Interviewer: The target is an SRPBCC family protein from Mycobacteriaceae: MILFERSFAYTPTLIWQVMVDPDLWSLQTNGFRPEVGCQYRITHPAIMGTRLLGTGDCTVVAADPGRLLAVEFVGAVREGDPARWTISHGLAATDGGTTVLTTHLDGVDIHDQSERVLLRIVTDSTARSLHLLNERLHTRH

The starting binder is a nanobody: QVQLQESGGGLVQAGGSLRLSCAASGSISSVNYVGWYRQAPGKQREFVAISFNGSTGYAGSVKGRFTISRDNAKNTVYLQMNSLEPEDTAVYYCNVLKDPEFYWGQGTQVTVSA

Backbone model:
């Protein structure tokens, strides 16, 4: 699913430099580096009435500067199958001098209540991070 | 709308190679995202490979053995699978993102015998 698709009036290289800053992302992130094979952990709220434990283990599967950042995400649960998502941030320059950032999620089970709750958490946190990305790009340039 | 059809699956001995193809019903030249996923019996579907705008990414378990590619003139996505292991046994699915939706193939079975 496409989570967000946004245009920025900046080059893919510049967006990348800000995007890979761990402090950009609103969910607490421990150990992130923009390097293939990097394993890191994120924390999110544990929500009563869900299977969610409040952590996810991530592995960077693509880190191509100015083009693609992709991770495998495994959301910890107390029982049953974990949330197993691929989260991708792709950058594509347009002919008009803008850059489109597309954030998409793959592997979401919309029929699982805990995965729907986690999807809302990730959607809200990503929206906040993309807003901060735009503010940081504007301040730098 | 895009329809996708995988082919090239089959039975192969461990250490062997297969090339999967994913034929699209329409042009994929404007498609920035293509991917391969697999599902083994009794397991969740899992990530195998992604290509976005010429950049590639692979699951750790297949990196160095599998290669995603595409041929826009043929409207086809490929997965070259080398050094196959029994653990690679699964149904393999391709997908493409044609804004705003993902489109999935029906899958092709790959079986790797010891």
């Amino acid at each position: 699913m496409i989570l967000f698709e946004r245009s920025f009036a900046y080059t893919p290289t510049l967006i990348w430099q800000v995007m890979v800053d761990p402090d950009l992302w609103s969910l607490q992130t421990n150990g992130f580096r923009p390097e293939v094979g990097c394993q890191y952990r994120i924390t999110h709220p544990a929500i009563m009435g869900t299977r969610l434990l409040g952590t996810g283990d991530c592995t960077v599967v693509a880190a191509d500067p100015g083009r693609l950042l992709a991770v495998e995400f495994v959301g910890a649960v107390r029982e049953g199958d974990p949330a197993r998502w691929t989260i991708s941030h792709g950058l594509a320059a347009t002919d008009g001098g803008t850059t489109v950032l597309t954030t998409h999620l793959d592997g979401v089970d919309i029929h699982d209540q805990s995965e729907r709750v986690l999807l809302r958490i990730v959607t809200d946190s990503t929206a906040r991070s993309l807003h901060l990305l735009n503010e940081r790009l504007h301040t730098r340039h | 709308q895009v329809q996708l059809q995988e082919s090239g699956g089959g039975l192969v001995q461990a250490g062997g190679s297969l090339r999967l193809s994913c034929a699209a019903s329409g042009s994929i030249s404007s498609v920035n995202y293509v991917g391969w996923y697999r599902q083994a019996p009794g397991k969740q579907r899992e990530f195998v490979a992604i290509s976005f705008n010429g950049s590639t990414g692979y699951a750790g378990s297949v990196k160095g053995r599998f290669t995603i590619s595409r041929d826009n003139a043929k409207n086809t996505v490929y997965l070259q699978m080398n050094s196959l292991e029994p653990e690679d046994t699964a149904v393999y699915y391709c997908n493409v993102l044609k804004d705003p939706e993902f489109y999935w193939g029906q899958g092709t079975q790959v079986t790797v015998s010891a």

Where do they meet?

Designer: Mostly on the target's strands. Binder Phe52 in CDR2 lies against target Leu68, Gly90 and Leu91, CDR3 reaches target Met1 and Ile2, and the framework covers target Val61 and Thr86. Numbering is sequential along each chain, with no antibody scheme. All structures and outcomes here are computed predictions, and none is measured.

Interviewer: What does the binder substitution I50N do?

Designer: It is predicted to be very harmful. Binder Ile50 lightly touches target Leu68, Ser88 and His104, and with asparagine no reliable complex emerges. A polar amide probably suits this partly hydrophobic spot poorly.

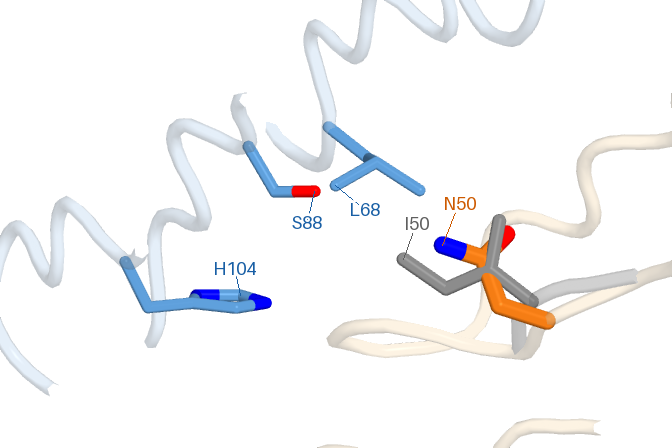
I50N overlaid on the baseline pose near target Leu68, Ser88 and His104, with the old side chain gray, the new one orange and target residues blue. These views use one predicted model apiece and draw its polar contacts as dashes; only those that persist from model to model count as bonds in the text.

Interviewer: And S55G+G57L+A59P+D99H?

Designer: Predicted binding is greatly reduced, and the binder's placement becomes uncertain. The step relieves a like-charge pairing of binder Asp99 with target Glu5, but removes the Ser55 hydroxyl that bonds to target Asp64 and may reshape CDR2. Their effects cannot be separated.

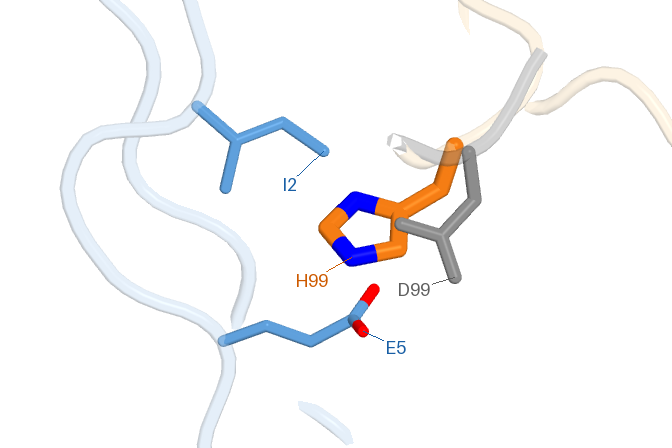
D99H overlaid on the baseline pose beside target Ile2 and Glu5.

Interviewer: How about Y33A+N53S+S55Y+F102A?

Designer: This step is predicted to be very harmful, leaving no dependable pose. Binder Tyr33 and Phe102 both rest on target His104, so losing both rings may strip away useful packing, though the CDR2 substitutions could also contribute.

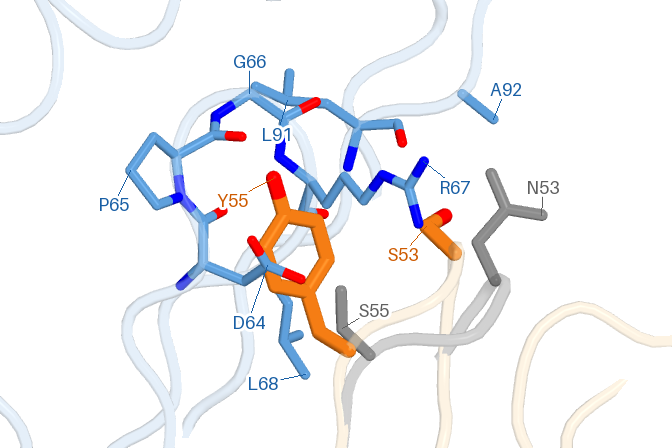
S55Y+N53S overlaid on the baseline pose near target Asp64, Arg67, Leu68 and Leu91.

Interviewer: What happens with S55A?

Designer: Predicted binding is improved, and this becomes the baseline. Binder Ala55 gives up serine's hydrogen bond to target Asp64, but still packs against Asp64 and Leu68 and adds Arg67. Elsewhere, binder Asn53 gains a hydrogen bond to the target Leu91 backbone, while binder Asn95 loses one to target Asp106. A snug methyl group seems worth more here than a hydroxyl.

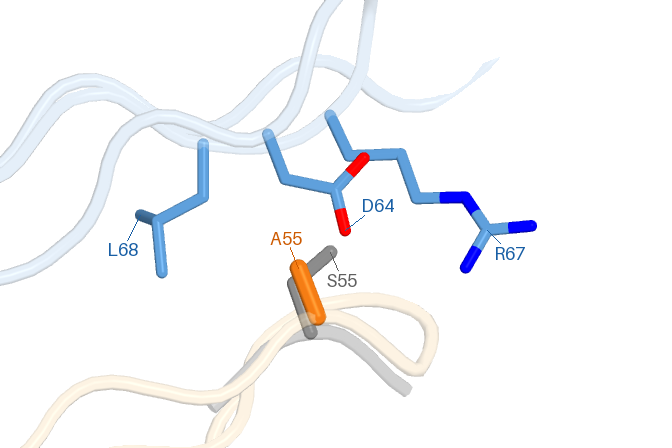
S55A with target Asp64, Arg67 and Leu68.

Interviewer: What about adding T56I?

Designer: That sharply reduces predicted binding. Binder Thr56 only grazes target Val61 and Ala62, so its contacts do not explain why the variant has no trustworthy placement.

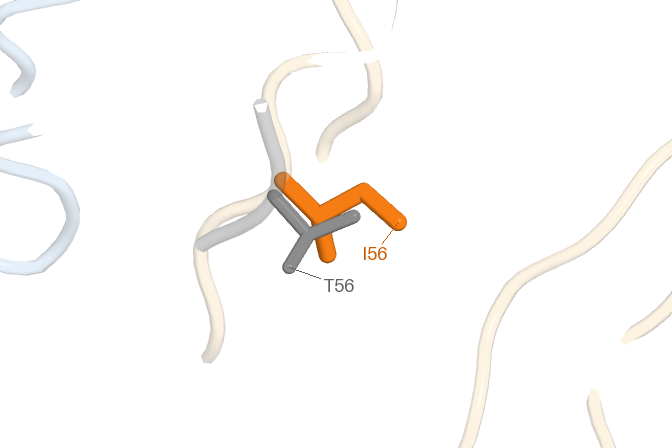
T56I, with no target residue near enough to draw.

Interviewer: And F52M+N53P+G57L+D99N?

Designer: The combination is predicted to be very harmful, with no settled pose. It removes the binder's aromatic ring from target Leu68, Gly90 and Leu91, and replaces binder Asn53, which bonds to the target backbone, with rigid proline. Either might matter, but neither is isolated.

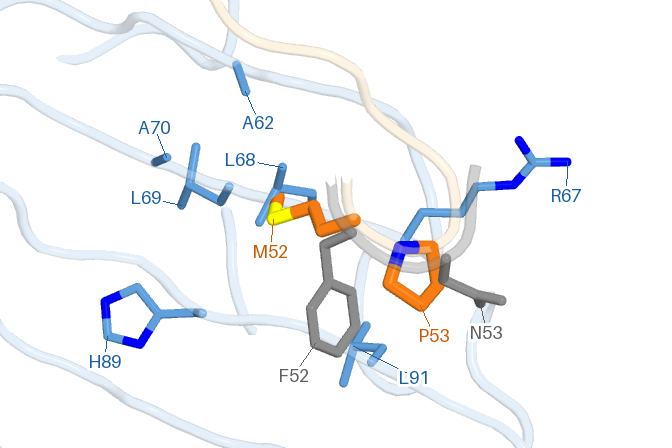
F52M+N53P overlaid on the baseline pose near target Arg67, Leu68 and Leu91.

Interviewer: How does G54N+G57R+P100A fare?

Designer: Predicted binding is strongly reduced, and the complex is poorly defined. The original residues make only glancing contact with target Arg67, Val61, Ala62 and Ile2. The binder's glycines may permit a turn or close approach that larger residues prevent.

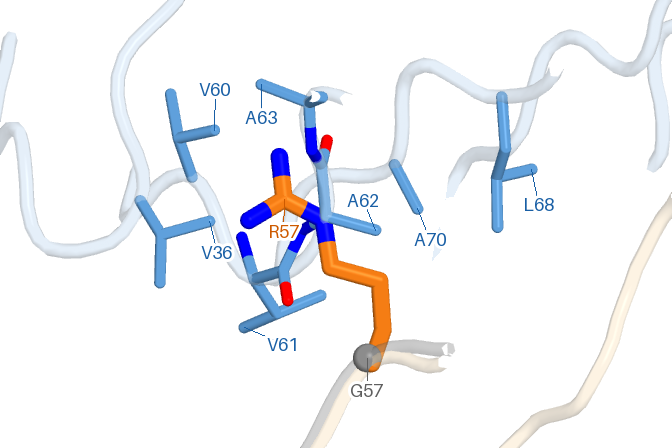
G57R overlaid on the baseline pose near target Val61, Ala62 and Leu68.

Interviewer: What of F52Y+A55R+K98L?

Designer: It is predicted to be highly harmful, and no clear pose remains. Binder Phe52 and Ala55 both pack against target Leu68, where an added hydroxyl or a long arginine may not fit. Target Arg67 could also repel the new charge. Binder Lys98 has no consistent contact to lose.

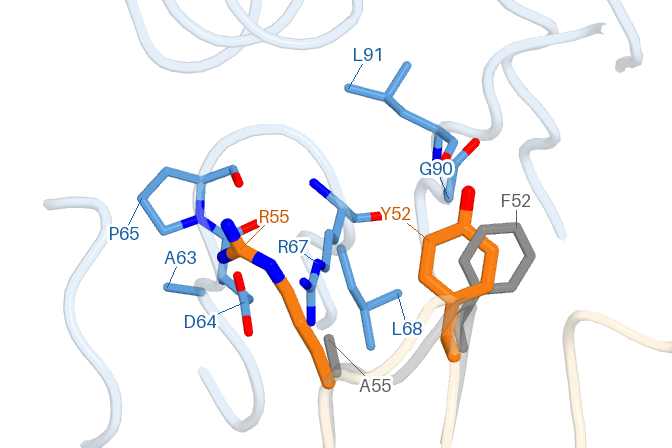
F52Y+A55R overlaid on the baseline pose near target Asp64, Arg67, Leu68 and Gly90.

Interviewer: And N53D alone?

Designer: Predicted binding is greatly reduced, with no reliable placement. Binder Asn53 hydrogen-bonds to the backbone of target Leu91. Aspartate has a similar shape but cannot donate a side-chain hydrogen bond, and its charge may be costly beside backbone carbonyls.

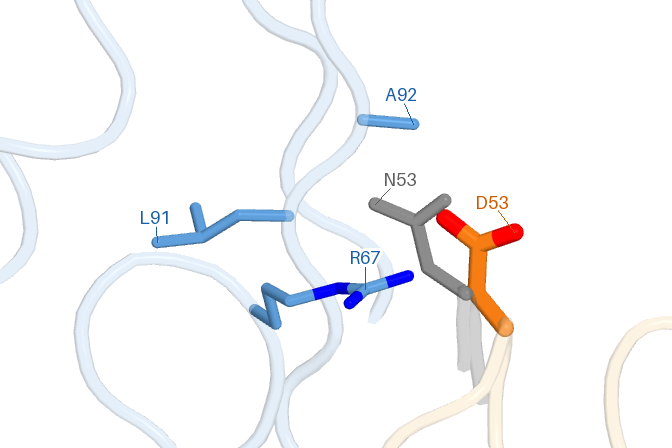
N53D with target Arg67, Leu91 and Ala92.

Interviewer: What comes of I50L+Y58N+L97P?

Designer: This step is predicted to be very helpful, and all three substitutions join the baseline. Binder Leu50 keeps isoleucine's packing on target Leu68, while binder Pro97 retains target Ile2 and adds His104. Binder Tyr33 also gains a hydrogen bond to target Asp106, and binder Asp99 no longer sits close to target Glu5.

There are losses too: binder position 58 gives up its backbone hydrogen bond with target Val61, and binder Lys63 and Trp104 leave target Val36 and Asp106. A better-seated CDR3 may outweigh these, but no single substitution can take the credit.

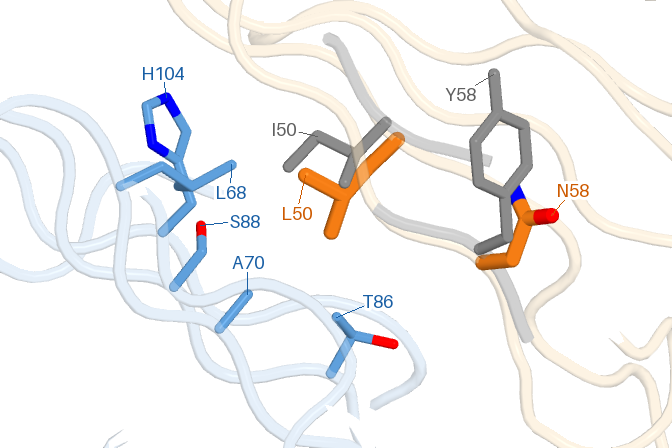
I50L+Y58N with target Leu68, Ala70, Thr86, Ser88 and His104.

Interviewer: And N32K+T56I+P100R+F102T?

Designer: Predicted binding is improved, so all four carry forward. Binder Lys32 packs against target Ala92, which asparagine only brushed. Binder Thr102 trades phenylalanine's packing on target Asp106 for a hydrogen bond to the target Met1 backbone. Binder Asn95 regains its bond to target Asp106, and binder Asn53 swaps its bond to target Leu91 for one from its own backbone to target Arg67.

Binder position 100 has no steady contact before or after, and 56 stays marginal. T56I, predicted to be very harmful alone on an earlier baseline, may be accommodated here or simply outweighed.

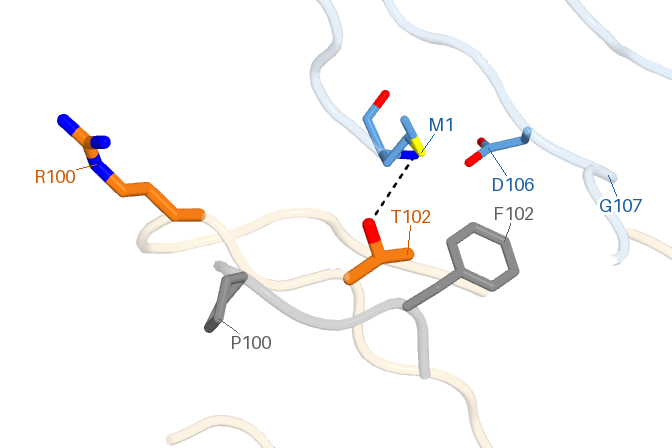
F102T+P100R with target Met1, Asp106 and Gly107.

Interviewer: What does F52L+A55S+I56P+P97L do?

Designer: It greatly reduces predicted binding and leaves the pose unresolved. Binder Phe52 now spans target Leu68, Gly90, Leu91, Ala92, Thr102 and His104, a surface leucine probably cannot cover. The step also reverses the binder's Ala55 and Pro97 and puts proline into CDR2, so the cause may be shared.

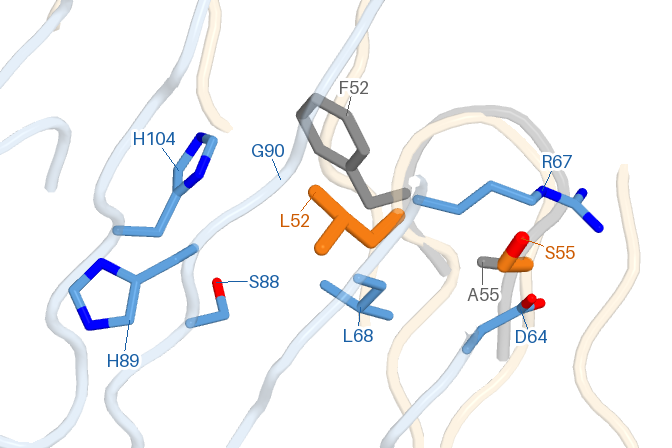
F52L+A55S overlaid on the baseline pose near target Asp64, Leu68, Gly90 and His104.

Interviewer: How about Y33E+A55E+T102V?

Designer: The set is predicted to be very harmful, with no convincing complex. Binder Tyr33 lies on target His104 and bonds to Asp106. The new glutamates would sit near target Asp106 and Asp64, making repulsion plausible. Valine also lacks the hydroxyl of binder Thr102, the partner of target Met1.

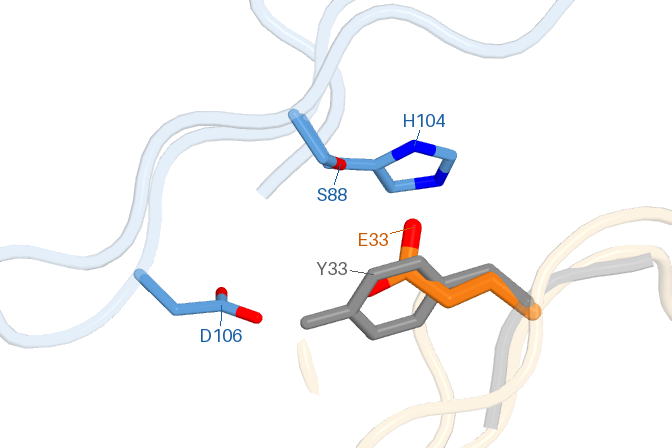
Y33E overlaid on the baseline pose near target Ser88, His104 and Asp106.

Interviewer: And A55Q alone?

Designer: Predicted binding is strongly reduced. Binder Gln55 keeps alanine's contacts with target Asp64, Arg67 and Leu68, and even hydrogen-bonds to Asp64. However, binder Leu50 loses its packing on target Leu68, and binder Asn53 its bond to target Arg67. The longer side chain seems to gain its bond by displacing its neighbours.

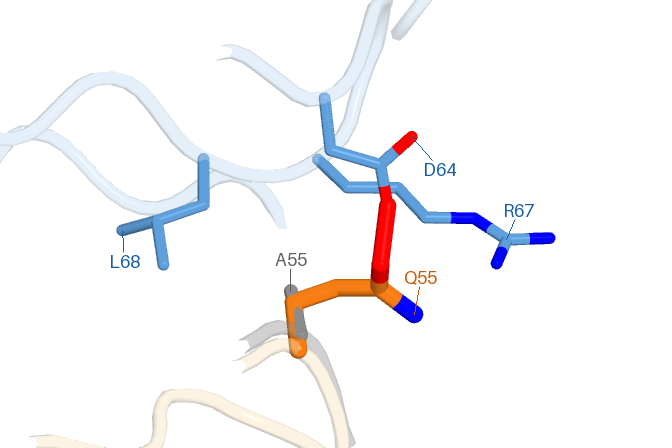
A55Q with target Asp64, Arg67 and Leu68.

Interviewer: What happens with L50Y?

Designer: That substitution is predicted to be very harmful, and the binder cannot be placed reliably. Binder Leu50 rests against target Leu68, where tyrosine is probably too bulky or too polar at its tip.

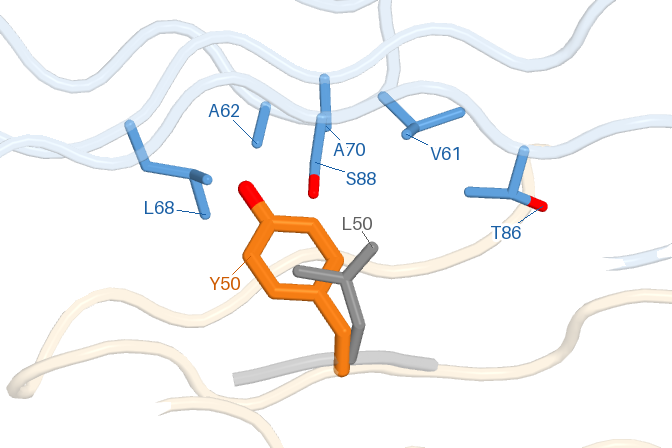
L50Y overlaid on the baseline pose near target Val61, Leu68, Ala70 and Ser88.

Interviewer: And K32L+L50Q+A55V+T102L?

Designer: Predicted binding is greatly reduced, without a dependable pose. The step puts a polar glutamine and a branched valine beside target Leu68, and replaces the binder residues that meet target Ala92 and Met1. Polarity and crowding are plausible causes, though neither is isolated.

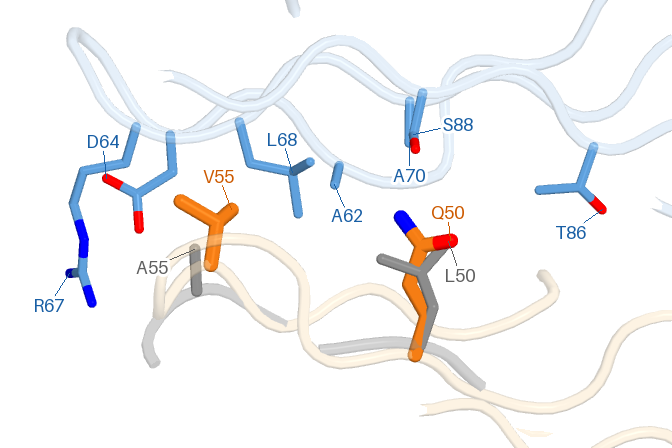
L50Q+A55V overlaid on the baseline pose near target Asp64, Arg67 and Leu68.

Interviewer: Which design is best overall?

Designer: The one carrying N32K+I50L+S55A+T56I+Y58N+L97P+P100R+F102T. Its predicted binding is greatly improved over the start, and its interface is modelled with confidence. Its sequence is: QVQLQESGGGLVQAGGSLRLSCAASGSISSVKYVGWYRQAPGKQREFVALSFNGAIGNAGSVKGRFTISRDNAKNTVYLQMNSLEPEDTAVYYCNVPKDRETYWGQGTQVTVSA

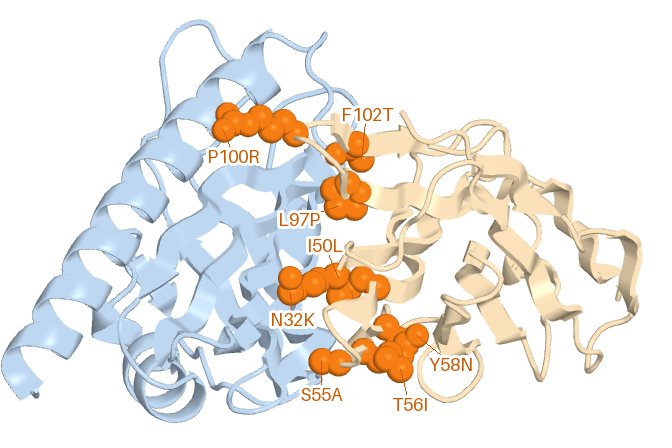
The final complex, with the target pale blue, the binder pale orange and side chains that differ from the start as orange spheres.

Interviewer: What does this target want from a binder?

Designer: The predictions favor a close-fitting CDR2 around target Leu68: phenylalanine at binder position 52, a medium aliphatic side chain at 50, alanine at 55, and asparagine over aspartate at 53. At target His104 and Asp106, the favored design packs with binder Tyr33 and Pro97 and hydrogen-bonds through Tyr33 and Asn95.

Around that core, binder Lys32 meets target Ala92, binder Thr102 bonds to target Met1, and binder Asn58 shows the backbone bond to target Val61 again in the final model. The framework's Tyr37, Phe47 and Gln44, never varied, engage the target around Thr86 and Arg84.

The predictions argue against polar or bulky residues at binder position 50, larger ones at 55 and, less certainly, acids facing the target's aspartates or replacement of the CDR2 glycines. At position 55, they favor a compact fit over an extra hydrogen bond.